# A nanobody against a DUF4143 domain-containing protein

The target is a DUF4143 domain-containing protein from Parachlamydia acanthamoebae.

Target sequence: MHTFNLSLNFGKLLENQVYLDLRRQKKEIFYYSTSEGYEIDFITKVREGQFEMIQVVWDKSDPLTFEREERALISAEKELGIKGRMIDYETYLKSFQTF

Starting nanobody, numbered sequentially along the chain: QVQLVESGGGLVQAGDSLTLSCAASGRTSSIYQMGWFRQHPGKEREFVASIIVSGGGKYYADSVKGRFTISRDDVKNMVYLQMNSLKPEDTAVYYCAAGVSKDPSFGEEDFDYWGQGTQVTVSS

Predicted starting complex, target first:
């Protein structure tokens, strides 16, 4: 499927851009897999003793992808007791433009 | 009061797989998570992976994501590190570690008990 493959590629590209931005900010980056097997894209240290989870979704209007990433984040927030946030294409462009 | 004994290290070639094991004994009821650190020559120990004892959530360092898998056998009090697609850069002494803190823990100072270490050498 041409559209499916293109959408998957954009999602992976966005994850990579978020990764590089975190690296440029000199953030430590870790990965979490929940007890149910959901994967969190990134965990970073905000400050000493404070962490946040970041889940990336290319297009939050795509219900299959959004629901999967949201479930992963909710599951991990429940397990770890720390906050998470979703980053999509629009959110990413706004943060990039404020550099 | 907690003893950790690693096993499974050795010499392998790039691209090979290897499984490390860690046996925990003693007063293990206070342990919240167990995991692995590694120390490259001349460097400080760095976090590799850990597993939360209750529930089984898993953390991974960026450098090993997708190649290494941590797992636990609750009955045997064993933790395993499956290392796939090994690279020369994975060459290090690997240490099993255990901690009582419930906070996300990625530094040496966050873990309370340590094994003796097992050497993994990956040749090109």

All structures and binding effects described here are computed predictions rather than measurements.

## Variant 1: I52V, G57Y, Y59Q

In the binder's CDR2, Ile52 rests on target Tyr32, Gly57 grazes target residues 32–35 and Glu79, and Tyr59 lies against target Tyr32, Ile43 and Leu80. The call for I52V, G57Y and Y59Q is that predicted binding is sharply down. No reliable complex emerges, so the starting nanobody remains the working design. Lost hydrophobic contact or crowding at position 57 could be responsible.

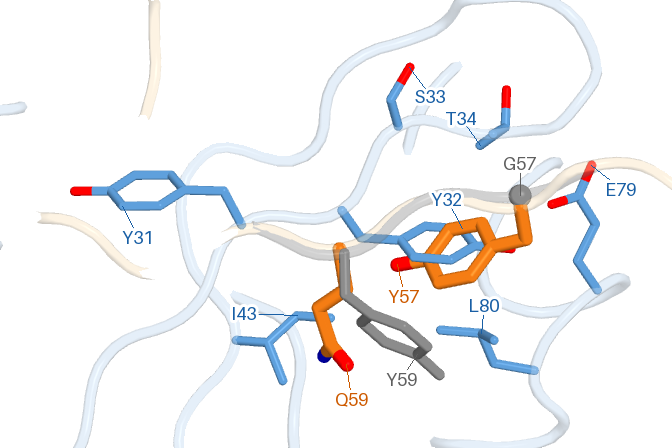
G57Y and Y59Q are overlaid on the earlier pose, with old side chains gray, new ones orange, and target residues, including Tyr32, Ile43 and Leu80, blue. Here and below, any dashes link polar atoms that lie close in one sampled model; a bond that most other predictions lack is treated as absent in the text.

## Variant 2: G57R

G57R puts a long, charged side chain where the binder's glycine skims target residues 32–35 and Glu79. It badly hurts predicted binding. The nanobody cannot be placed with confidence, which suggests too little room for arginine.

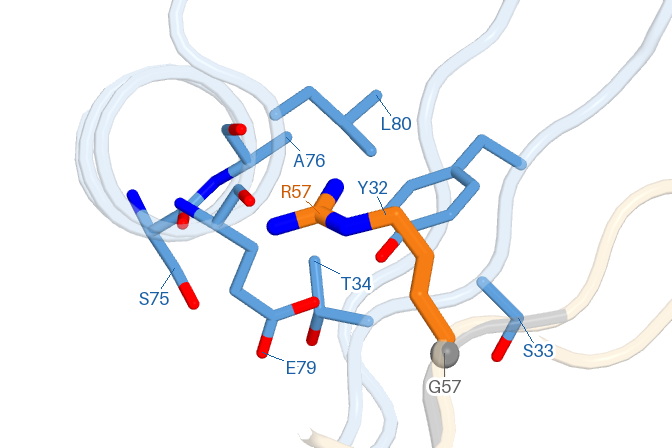
G57R is overlaid on the earlier pose beside target Tyr32, Thr34 and Glu79.

## Variant 3: K102P, G107D, E108R

The binder's CDR3 residues Lys102, Gly107 and Glu108 have no lasting contact with the target. Once K102P, G107D and E108R are made, the binder is expected to grip far more loosely than the working design. No dependable binding geometry is found. An altered loop shape might displace the neighboring Pro104 and Phe106, which do meet the target.

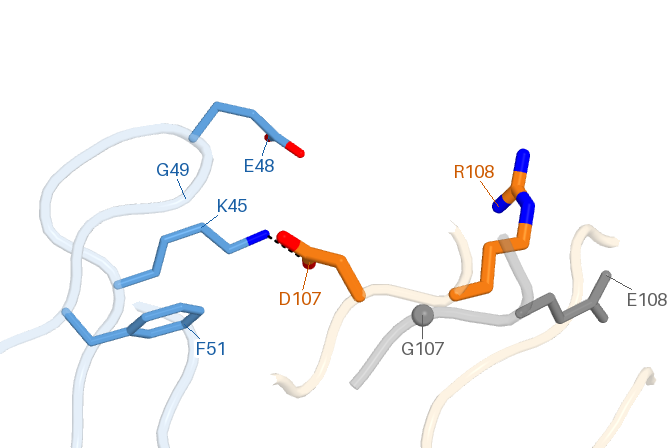
G107D and E108R are shown with target Lys45, Glu48 and Phe51.

## Variant 4: V100T

Binder Val100, in CDR3, makes no persistent target contact. Should V100T be adopted, the target is predicted to be held more tightly. Threonine, similar in shape but polar, does not engage the target either, so contacts leave the gain unexplained. V100T enters the working design.

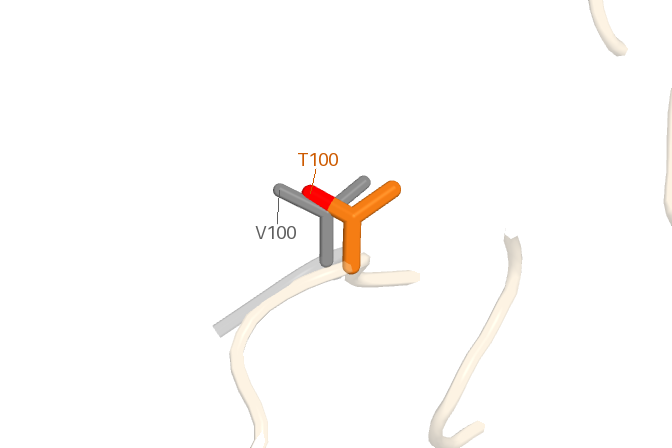
V100T is shown with no target residue near enough to draw.

## Variant 5: G55I, Y59L, F106L

Binder Gly55 brushes target Ser35, binder Tyr59 covers target Tyr32, Ile43 and Leu80, and binder Phe106 meets target Phe30 and Phe51. Introduced together, G55I, Y59L and F106L are a setback for predicted binding.

Ile55 reaches target Glu79 and Leu106 keeps both aromatic partners, but Leu59 retains only target Tyr32, and binder Pro104 loses target Phe51. Thinner hydrophobic coverage plausibly outweighs the new contact.

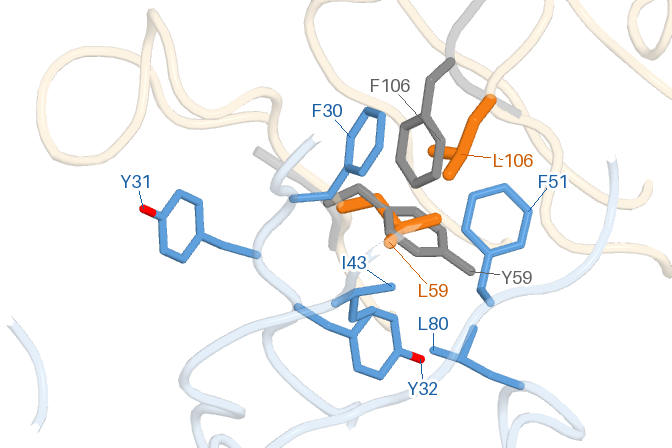
Y59L and F106L are shown with target Phe30, Tyr32, Ile43, Phe51 and Leu80.

## Variant 6: Q33R, Y59F, E108Y

Binder Tyr59 sits against target Tyr32, Ile43 and Leu80, while binder Gln33 and Glu108 lack steady partners. The combination of Q33R, Y59F and E108Y helps predicted binding, and all three are carried forward.

Phe59 keeps the same partners, Arg33 and Tyr108 find none, and binder Ile52 eases away from target Tyr32. A ring without a hydroxyl may suit this largely nonpolar patch, although no single mutation can be credited.

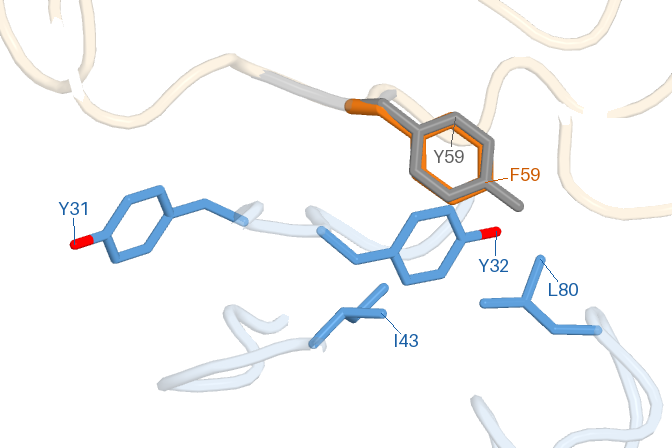
Y59F is shown with target Tyr31, Tyr32, Ile43 and Leu80.

## Variant 7: G55S, G57M, F106V

Binder Gly55 and Gly57 lightly touch the target around Ser35, and binder Phe106 leans on target Phe30 and Phe51. For G55S, G57M and F106V, computed binding is steeply down. No trustworthy pose results. Methionine may crowd position 57, and valine may be too short to replace the ring.

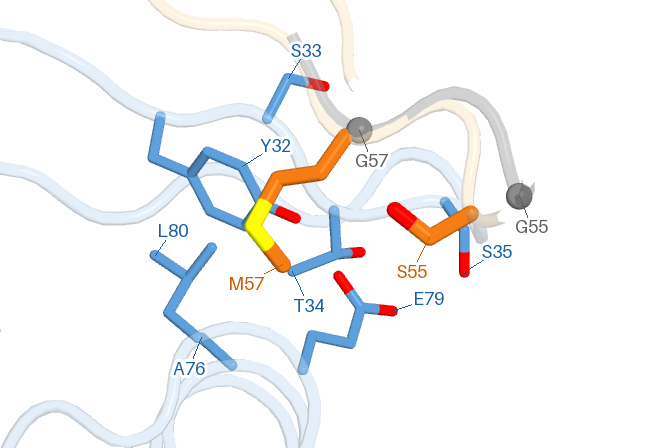
G57M and G55S are overlaid on the earlier pose near target Tyr32, Ser35 and Glu79.

## Variant 8: G55T, G57W, F59Y

Consider G55T and G57W, which enlarge the same glycines near target Ser35, with F59Y, which restores the hydroxyl beside target Tyr32, Ile43 and Leu80. Together they severely hurt predicted binding. The binder's placement becomes uncertain. Since Tyr59 allowed a defined interface earlier, the glycine replacements, especially the bulky tryptophan, are the likelier cause.

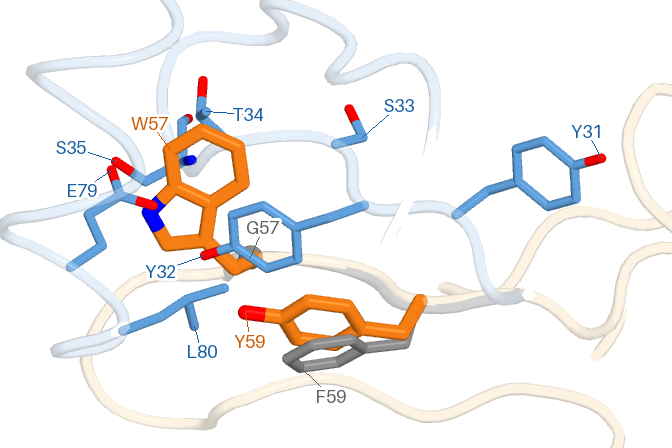
F59Y and G57W are overlaid on the earlier pose near target Tyr32, Thr34 and Leu80.

## Variant 9: F106W

Binder Phe106 nestles against target Phe30 and Phe51. Once F106W is made, the modelled grip is much looser than that of the working design. Tryptophan still touches both rings, but binder Pro104 loses target Phe51. The larger indole may disturb the fit of the surrounding loop.

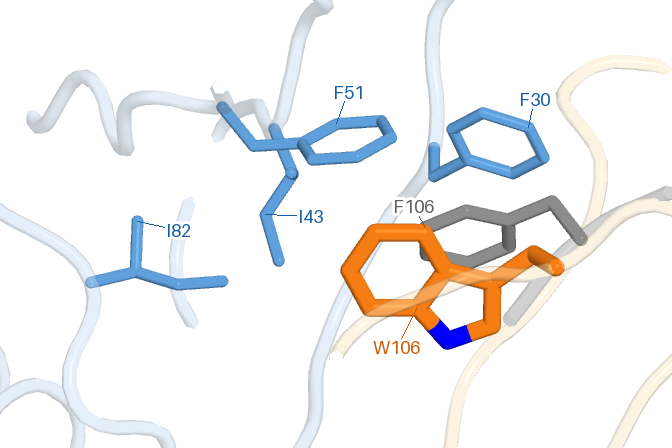
F106W is shown with target Phe30, Ile43, Phe51 and Ile82.

## Variant 10: K102S, P104I, F111W

Binder Pro104 contacts target Phe51 and Ile82, whereas binder Lys102 and Phe111 make no sustained contact. With K102S, P104I and F111W adopted, the target is expected to be held more tightly, and all three join the working design.

Ile104 keeps proline's partners and also reaches target Leu80, while Ser102 and Trp111 remain unengaged. Broader hydrophobic coverage by isoleucine is a reasonable explanation, though its contribution is not isolated.

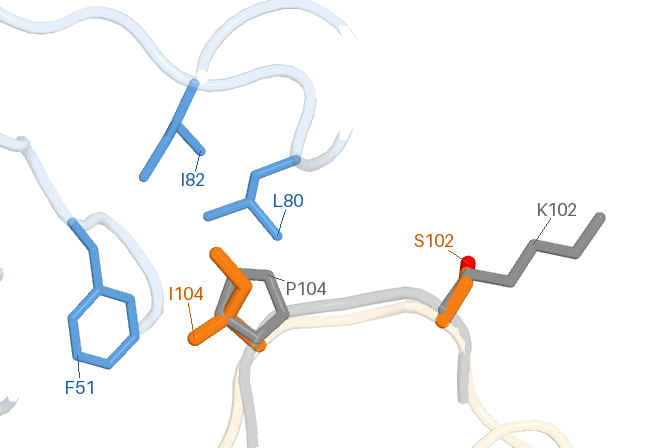
P104I and K102S are shown with target Phe51, Leu80 and Ile82.

## Variant 11: G56Q, K58L, I104L

Binder Gly56 grazes target Ser35, binder Lys58 shares a backbone hydrogen bond with target Ser33, and binder Ile104 spans target Phe51, Leu80 and Ile82. In this binder, G56Q, K58L and I104L are a predicted setback.

Gln56 and Leu58 preserve the old contacts, and binder Asp62 gains a backbone hydrogen bond to target Ile29. Leu104, however, keeps only target Phe51, suggesting that the position of the side chain's branch matters here.

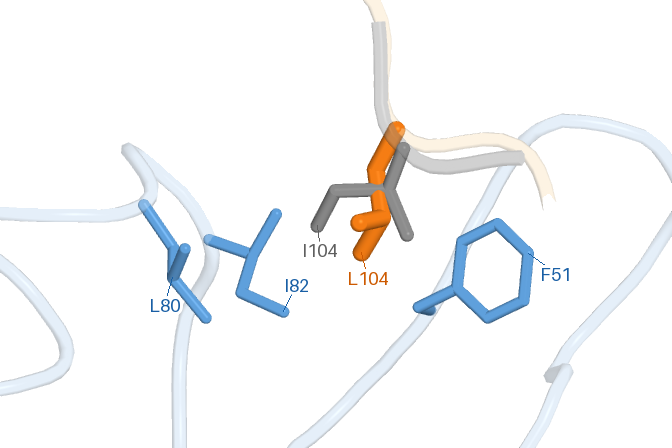
I104L is shown with target Phe51, Leu80 and Ile82.

## Variant 12: F106Y

F106Y adds a hydroxyl to the binder ring that meets target Phe30 and Phe51. The change greatly hurts computed binding. Tyrosine retains both partners, so contacts alone do not explain the loss. Burying a hydroxyl in nonpolar surroundings may be costly.

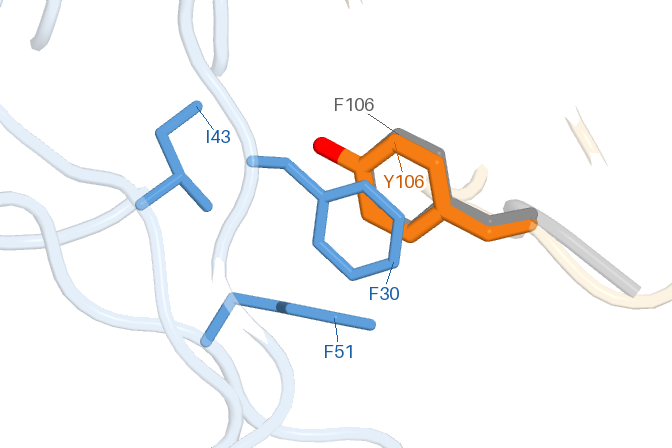
F106Y is shown with target Phe30, Ile43 and Phe51.

## Variant 13: G57N

Binder Gly57 makes only glancing contact with target residues 32–35. The call for G57N is that predicted binding is down. Yet asparagine forms hydrogen bonds to target Tyr32 and Glu79 and presses against target Tyr32 and Ser35. These gains may fail to repay backbone strain or the cost of stripping water from the amide.

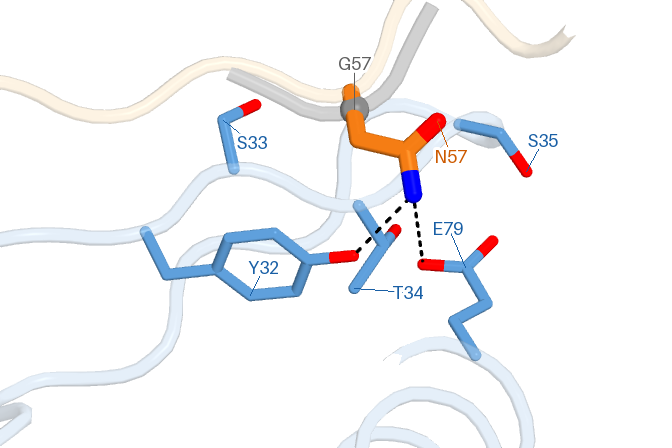
G57N is shown with target Tyr32, Ser35 and Glu79.

## Variant 14: I52Y, G57N, I104L

Binder Ile52 brushes target Tyr32 and Leu80, binder Gly57 skims target residues 32–35, and binder Ile104 covers target Phe51, Leu80 and Ile82. Taken together, I52Y, G57N and I104L badly hurt modelled binding. No credible pose is obtained. G57N is already unfavorable alone, and added bulk at 52 or poorer fit at 104 may compound it.

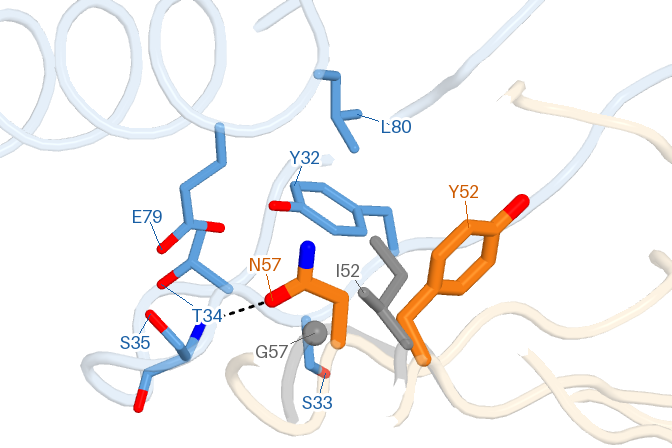
G57N and I52Y are shown with target Tyr32, Glu79 and Leu80.

## Variant 15: G56Y, G57Y, F59M

Binder Gly56 and Gly57 lie lightly against the target near Ser35, and binder Phe59 rests on target Tyr32, Ile43 and Leu80. With G56Y, G57Y and F59M in place, the predicted grip is far looser than the working design's. The complex has no well-defined arrangement, possibly because this glycine-rich turn cannot accommodate the rings.

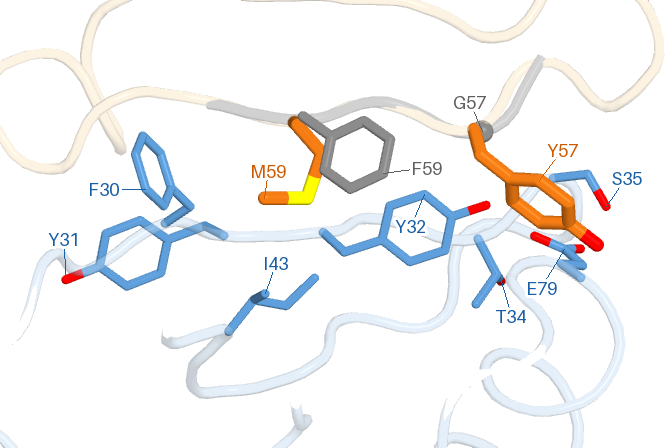
G57Y and F59M are overlaid on the earlier pose near target Tyr32, Thr34 and Ile43.

## Variant 16: F106K

Binder Phe106 presents an aromatic surface to target Phe30 and Phe51. Should F106K be adopted, the target is expected to be held much more weakly. Lysine keeps only target Phe30, and binder Asp62 loses its hydrogen bond to target Tyr31. A flexible, charged chain is probably a poor match for this hydrophobic site.

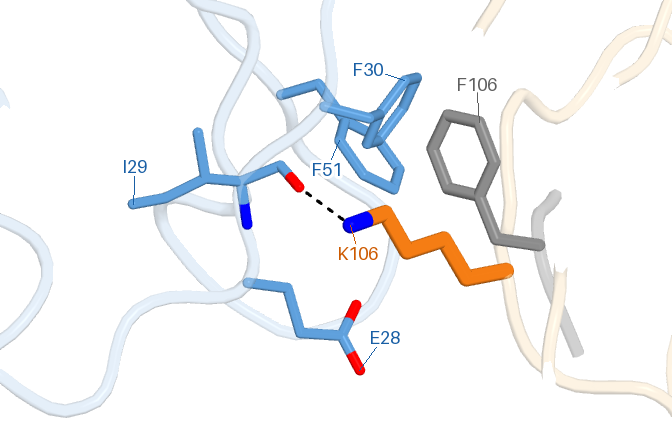
F106K is shown with target Glu28, Ile29, Phe30 and Phe51.

## Variant 17: I52V, K58R, I104P

Binder Ile52 grazes target Tyr32 and Leu80, binder Lys58 pairs with the backbone of target Ser33, and binder Ile104 meets target Phe51, Leu80 and Ile82. Introduced together, I52V, K58R and I104P set predicted binding back.

Arg58 keeps the backbone bond and adds hydrogen bonding and packing with target Ser33. However, Val52 has no stable contact and Pro104 reaches only target Phe51, so lost nonpolar contact may dominate.

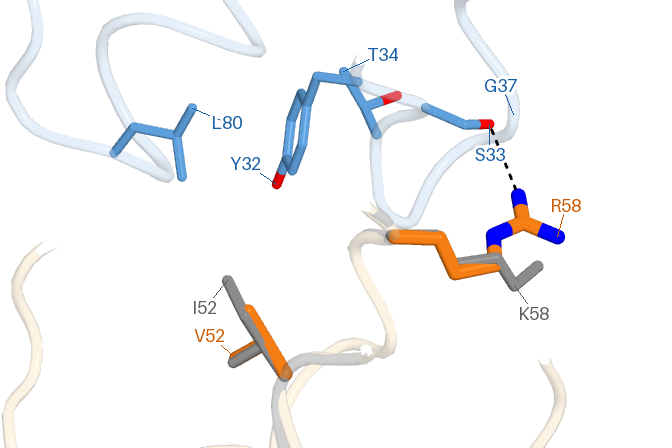
K58R and I52V are shown with target Tyr32, Ser33 and Leu80.

## The final design and what the target favors

The best design is variant 10, which carries Q33R, Y59F, V100T, K102S, P104I, E108Y and F111W. It is predicted to bind far better than the starting nanobody, with a confidently modelled interface.

Final sequence: QVQLVESGGGLVQAGDSLTLSCAASGRTSSIYRMGWFRQHPGKEREFVASIIVSGGGKFYADSVKGRFTISRDDVKNMVYLQMNSLKPEDTAVYYCAAGTSSDISFGYEDWDYWGQGTQVTVSS

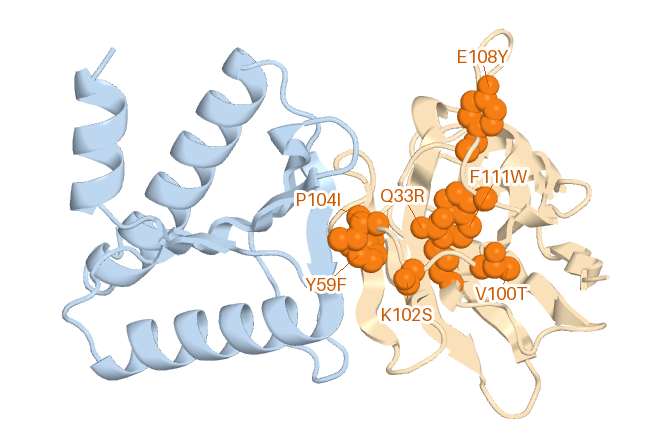
The final complex shows the target in pale blue, the binder in pale orange, and side chains that differ from the start as orange spheres.

The predictions favor a binder that pairs with a target strand, the backbones of its Lys58 and Tyr60 bonding to target Ser33 and Tyr31. Framework side chains, never varied here, add support: binder Phe47 lies against target Phe30, binder Asp62 hydrogen-bonds to target Tyr19 and Tyr31, and binder Lys65 rests on target Tyr31.

Around this pairing, the predictions favor nonpolar side chains of particular shapes. The clearest case is binder Phe106 against target Phe30 and Phe51, where tryptophan, tyrosine and lysine each fare far worse. Binder Phe59 suits target Tyr32, Ile43 and Leu80, and binder Ile104 suits target Phe51, Leu80 and Ile82, although both preferences rest on combined mutations. Binder Thr100 is favored without any steady contact.

The predictions argue against adding bulk or polarity at binder position 106, against giving up hydrophobic coverage at 59 or 104, and against replacing Gly57, even with a side chain that makes new hydrogen bonds.